Interviewer: What is the target?

Designer: A Sel1 repeat family protein from Jiella, possibly just one domain of it. The site is mostly helical, with some loop residues, and mixes hydrophobic and charged side chains.

Interviewer: The target sequence is MDIQGFLASVENGGAYVEADLLVDLGMRAALGRDGGVDLVSAHMYFNLADRKGAAGAAVYRQDVAQQMTRAEIVQALKAARHWLSLH

The starting binder, a nanobody, is QVQLVETGGGLVQPGGSLKLSCAASGSTSGINIMGWYRQAPGKQRELVATMMSRIIMESEDSVKGRFTISRDNAKNTVYLQMNSLKPEDTAVYYCNALVRGSGYYQYWGQGTQVTVSS

Both are numbered sequentially, with no antibody scheme. What kind of evidence is there?

Designer: Every structure and outcome is computed; none of these binders has been made or assayed. Each round modifies the best design so far, the incumbent, and is compared with it.

Interviewer: The first mutation is I33Y, in CDR1, where isoleucine rests on the target's Leu31.

Designer: Predicted binding is much weaker, with no reliable pose. The aromatic ring may be too bulky here.

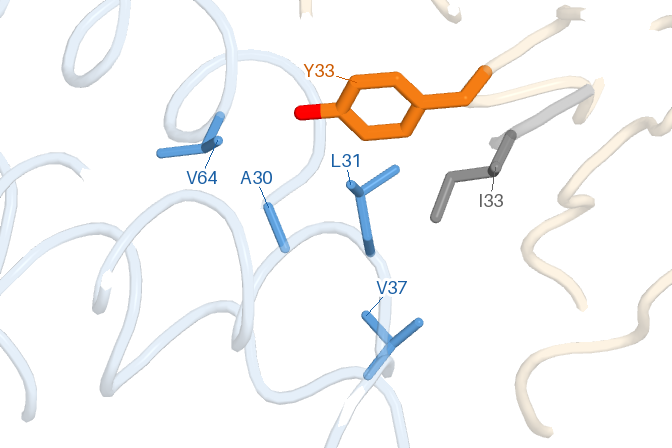
I33Y beside target Ala30, Leu31 and Val37, with the old side chain gray, the new one orange and the target blue. Dashes in these pictures mark polar contacts in a single prediction; only those that persist from model to model count as bonds in the text.

Interviewer: Next is M52V/R54Y/R100I. In CDR2, Met52 contacts target Ala30, Asp63 and Val64, and Arg54 contacts Val59 and Asp63. In CDR3, Arg100 hydrogen-bonds to the target's Gln67 backbone and forms a salt bridge with Glu72.

Designer: It underperforms badly in silico, and its placement is uncertain. Isoleucine cannot form that salt bridge, but any of the three mutations could be responsible.

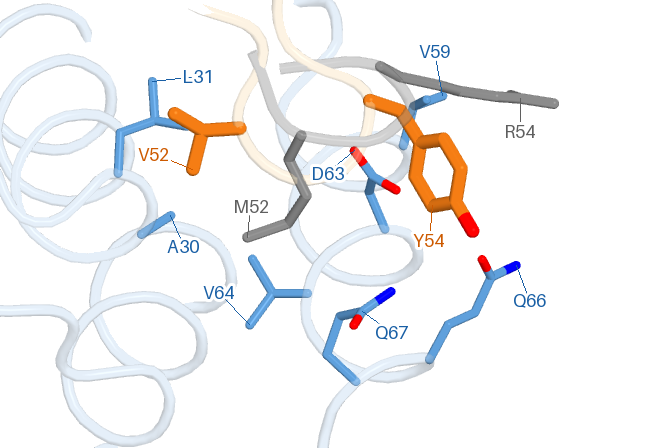
M52V and R54Y near target Ala30, Val59, Asp63 and Val64.

Interviewer: And N32L/R54K/Y104L? Asn32 grazes target Leu39 and Gln67, Arg54 makes a backbone hydrogen bond to Asp63, and Tyr104 lies against Val37.

Designer: Predicted affinity is far lower. Leu32 meets target Gln67 and Lys54 keeps the backbone bond, but Leu104 hardly reaches Val37. Binder Tyr37 and Thr50 also lose target Arg33 and Leu31, so the cause is unclear.

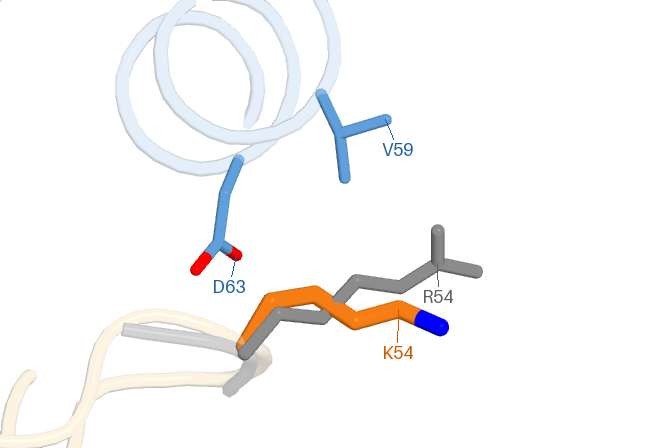
R54K with target Val59 and Asp63.

Interviewer: What about Y104R alone, replacing the ring on target Val37?

Designer: Binding is predicted to be much weaker, and no convincing complex emerges. Arginine may suit that hydrophobic spot poorly.

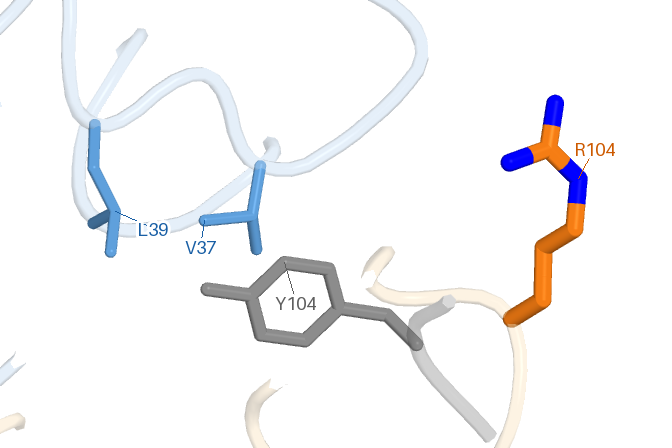
Y104R beside target Val37 and Leu39.

Interviewer: Now M52L/I55P/M57T. Met52 sits by target Ala30. Ile55 contacts Met27, Leu31, Phe46 and Tyr60 and bonds to Asp63 through backbone, while Met57 covers Met27, Arg28 and Arg33.

Designer: This falls far below the incumbent in silico, without a dependable pose. Proline has no backbone NH and could distort CDR2, though its effect isn't isolated.

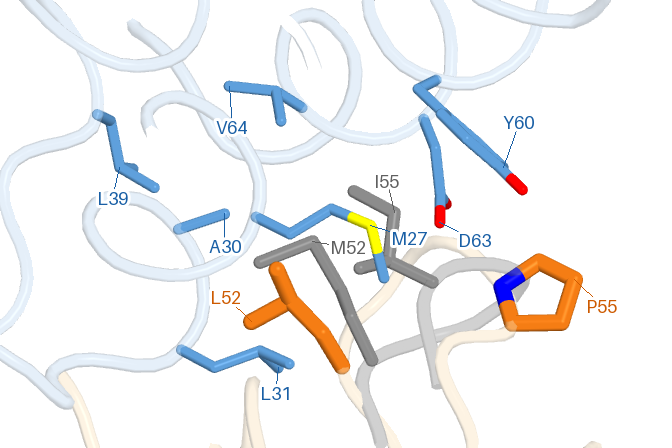
I55P and M52L among target Met27, Ala30, Leu31, Tyr60 and Asp63.

Interviewer: How does N32H/I55W/Y104F do? Asn32 is at the fringe, Ile55 in the target's hydrophobic patch, and Tyr104 on its Val37.

Designer: Predicted affinity is about level. His32 hydrogen-bonds to target Gln67 and the Ala30 backbone, and Phe104 covers Val37 and Leu39. Trp55 lies on Val59 and Tyr60, while binder Ile56 takes over Met27 and Leu31. Other contacts disappear, so gains and losses may cancel.

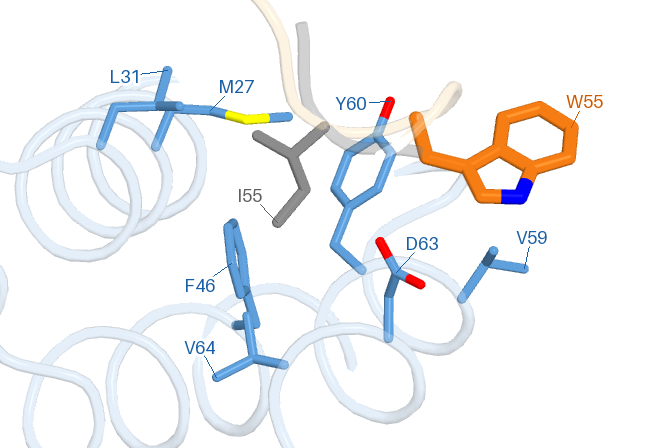
I55W with target Met27, Leu31, Val59 and Tyr60.

Interviewer: I33L swaps the residue on target Leu31 for its isomer. What happens?

Designer: Predicted affinity is much lower, and the pose is unresolved. Since tyrosine also fares poorly, isoleucine's beta-branched shape probably matters beyond its hydrophobicity.

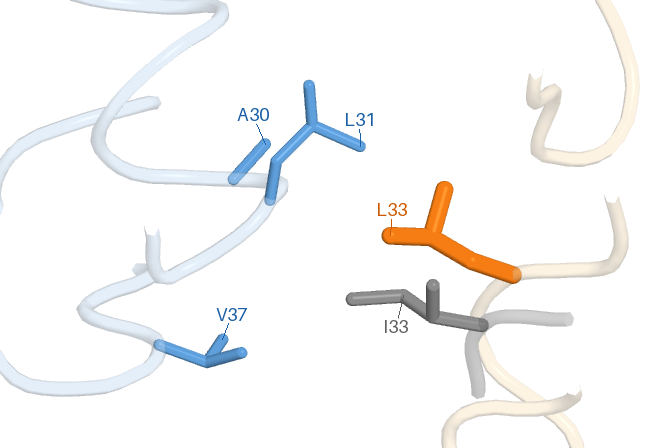
I33L next to target Ala30, Leu31 and Val37.

Interviewer: Then T50E/S53Y/R54Y. Thr50 touches target Leu31, Ser53 brushes Asp63, and Arg54 rests on Val59 and Asp63.

Designer: The variant underperforms by a wide margin in silico, with no trustworthy placement. A charge against leucine or crowding by the rings could each explain it.

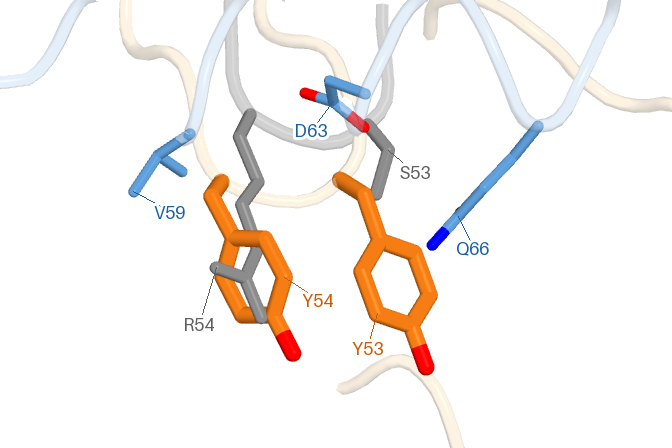
R54Y and S53Y near target Val59, Asp63 and Gln66.

Interviewer: And M57E, at the methionine covering target Met27, Arg28 and Arg33?

Designer: Predicted binding is essentially unchanged. Glu57 only skims Met27 and Leu31, with no salt bridge to either arginine. Binder Ser53 gains a hydrogen bond to target Asp63 and Ile56 reaches Met27, perhaps offsetting the bonds that binder Tyr37 and Arg54 lose.

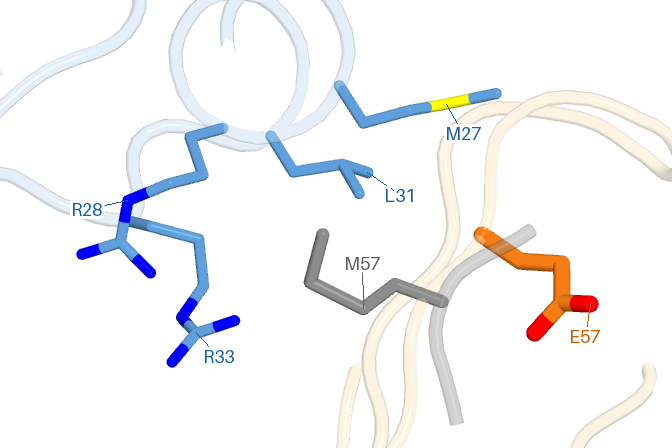
M57E with target Met27, Arg28, Leu31 and Arg33.

Interviewer: L98V shortens a CDR3 residue that just reaches target Val37.

Designer: It performs about equally in silico. Val98 has no persistent target contact, but there was apparently little to lose.

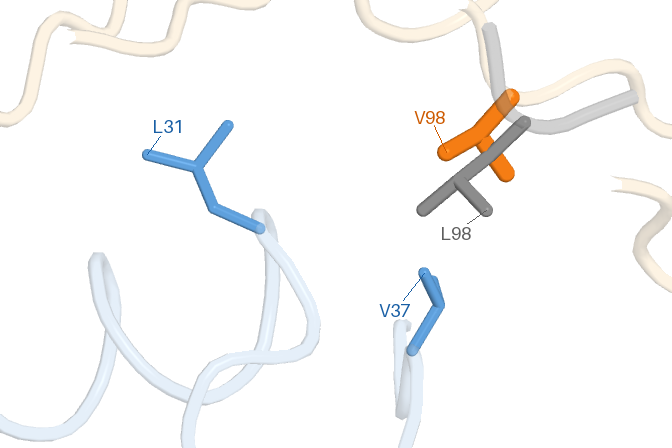
L98V near target Leu31 and Val37.

Interviewer: What of Y104I, an aliphatic replacement for the ring on target Val37?

Designer: Predicted binding is far weaker. Ile104 makes no lasting contact, and CDR2 rearranges its contacts around target Asp63. Hydrophobicity alone seems insufficient at 104.

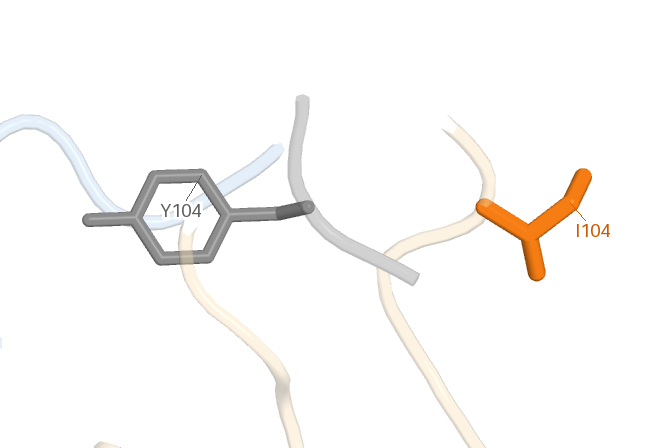
Y104I, with no target residue close enough to be drawn.

Interviewer: Next, I33L/T50V/R100P. Ile33 and Thr50 share target Leu31, and Arg100 holds Gln67 and Glu72.

Designer: Affinity is predicted to be much lower, with no credible pose. I33L does that alone, so little can be inferred about the others.

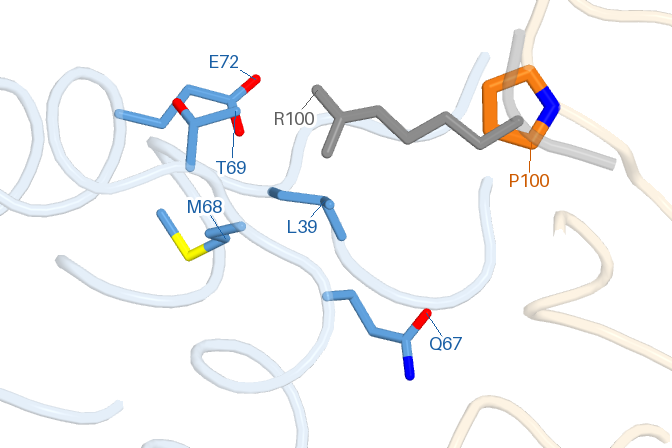
R100P by target Leu39, Gln67 and Glu72.

Interviewer: How about M57Q, again replacing the methionine on target Met27, Arg28 and Arg33?

Designer: It outperforms in silico and becomes the incumbent. Gln57 itself only grazes Met27 and Leu31. Binder Ser53 bonds to target Asp63, Ile55 reaches Val59 and Ile56 meets Met27, while Tyr37 loses Arg33 and Met52 loses Asp63 and Val64. The benefit may come from CDR2 resettling. Glutamate causes similar shifts without a gain, although it costs Arg54's backbone bond, which glutamine keeps.

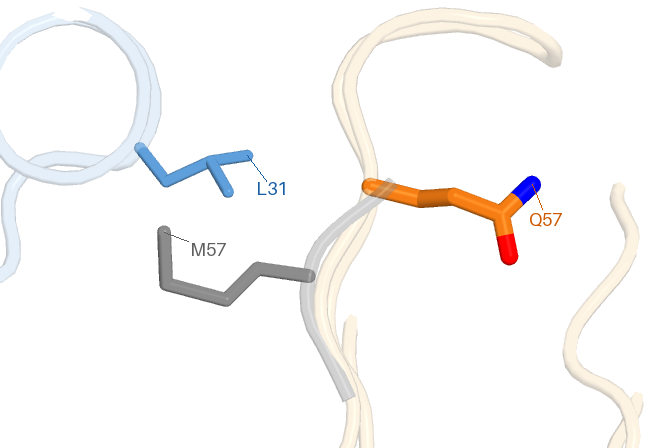
M57Q beside target Leu31.

Interviewer: With Gln57 carried forward, Y104S removes the ring from target Val37.

Designer: Predicted affinity barely moves. Ser104 has no stable contact, but binder Ile33 and Arg100 reach Val37 and may compensate. The ring looks dispensable in this background.

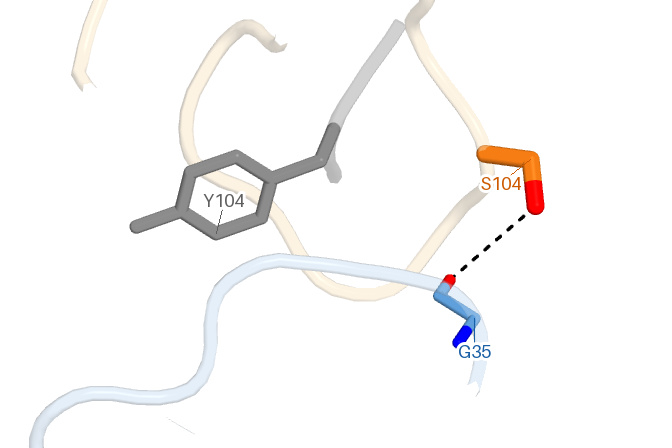
Y104S near target Gly35.

Interviewer: And M52L by itself? Met52 now rests on target Ala30.

Designer: The two designs are comparable in silico. Leu52 contacts target Gln67 instead, and binder Ile33 picks up Val37, seemingly an even trade.

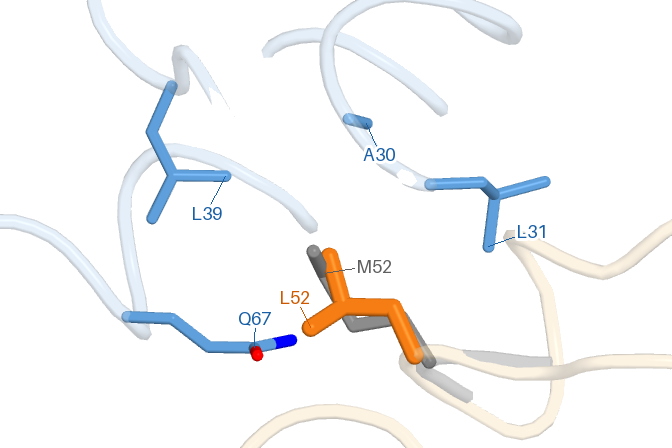
M52L with target Ala30, Leu31, Leu39 and Gln67.

Interviewer: Y104E puts an acid where tyrosine meets target Val37.

Designer: Predicted binding stays about the same. Glu104 brushes target Gly36 and Val37, and binder Arg100 gains Leu39. The earlier sensitivity at 104 may depend on the background or the particular side chain; these rounds don't separate the two.

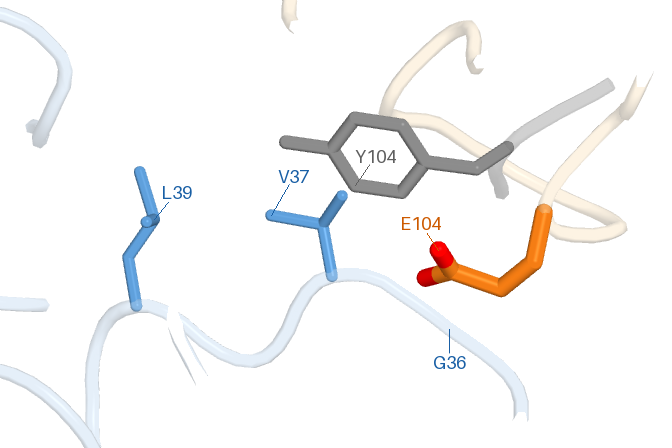
Y104E beside target Gly36, Val37 and Leu39.

Interviewer: What about E58W? Glu58 lies against target Arg33 and forms a salt bridge with it.

Designer: There is no real change in predicted affinity. Trp58 still contacts Arg33, while binder Ile56 loses target Phe46. A ring against arginine can plausibly stand in for the charge pair.

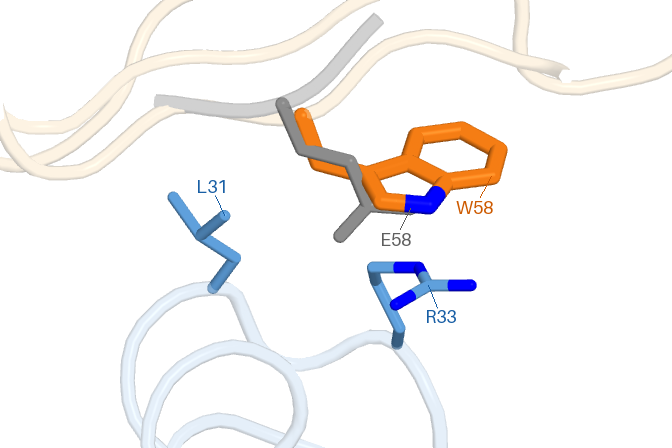
E58W with target Leu31 and Arg33.

Interviewer: Now I56V/E58D/R100M. Ile56 contacts target Met27, Leu31, Phe46, Tyr60, Asp63 and Val64, Glu58 pairs with Arg33, and Arg100 with Glu72.

Designer: Predicted binding is much weaker, and no pose is well defined. Shortening two contacting side chains and removing a charge could all contribute.

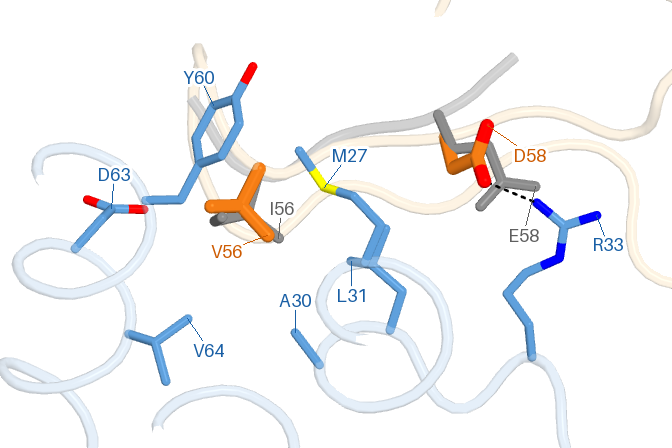
I56V and E58D among target Met27, Leu31, Arg33 and Tyr60.

Interviewer: And N32L/I55S/R100K? Asn32 skims target Val37 and Gln67, Ile55 contacts Val59, Tyr60 and Asp63, and Arg100 holds Gln67 and Glu72.

Designer: Predicted affinity is higher, making this the incumbent. Leu32 settles against target Val37, Leu39 and Gln67. Lys100 gives up the Gln67 bond but keeps the Glu72 salt bridge and contacts Leu39, while Ser55 retains Tyr60. Fuller hydrophobic packing is a plausible reason, but no mutation is isolated, and Leu32 also appears in a much poorer combination.

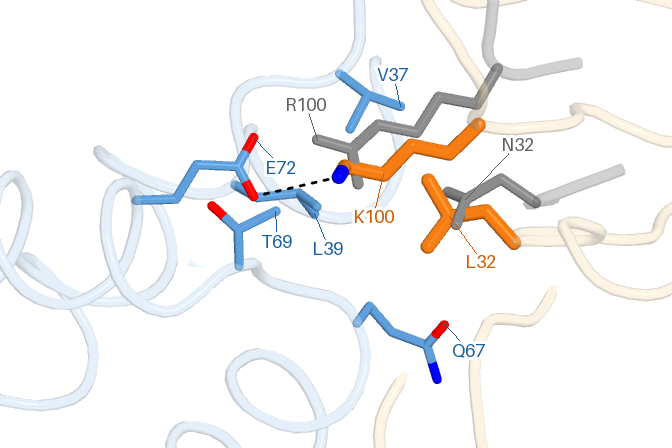
R100K and N32L with target Val37, Leu39, Gln67 and Glu72.

Interviewer: Which design is best overall?

Designer: That one, carrying N32L/I55S/M57Q/R100K. Its modelled interface is confident, and predicted binding is far stronger than at the start.

Its sequence is QVQLVETGGGLVQPGGSLKLSCAASGSTSGILIMGWYRQAPGKQRELVATMMSRSIQESEDSVKGRFTISRDNAKNTVYLQMNSLKPEDTAVYYCNALVKGSGYYQYWGQGTQVTVSS

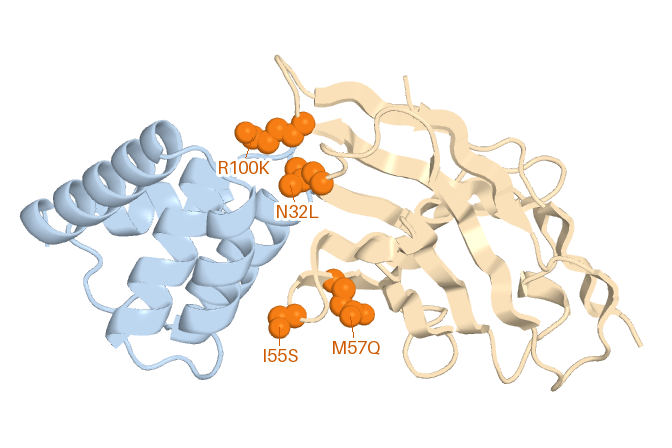
The final complex, with the target pale blue, the binder pale orange and side chains that differ from the start as orange spheres.

Interviewer: So what does this target want from a binder?

Designer: The predictions favor hydrophobic cover on two patches. Binder Ile33, Thr50, Met52 and Ile56 cover the one around target Met27, Ala30, Leu31 and Tyr60, with isoleucine at 33 the clearest preference. Leu32, Leu98 and Tyr104 cover the one around target Val37 and Leu39.

Polar contacts complete the modelled interface: a positive residue at 100 for target Glu72, serine at 53 for Asp63, and glutamate or tryptophan at 58 for Arg33. Glutamine is favored at 57, while 55 can be small in the final combination.

The predictions argue against leucine or tyrosine at 33 and, at least in the starting background, arginine or isoleucine at 104. Proline at 55, tyrosine at 54 and uncharged residues at 100 also merit caution, though they appear only in combinations.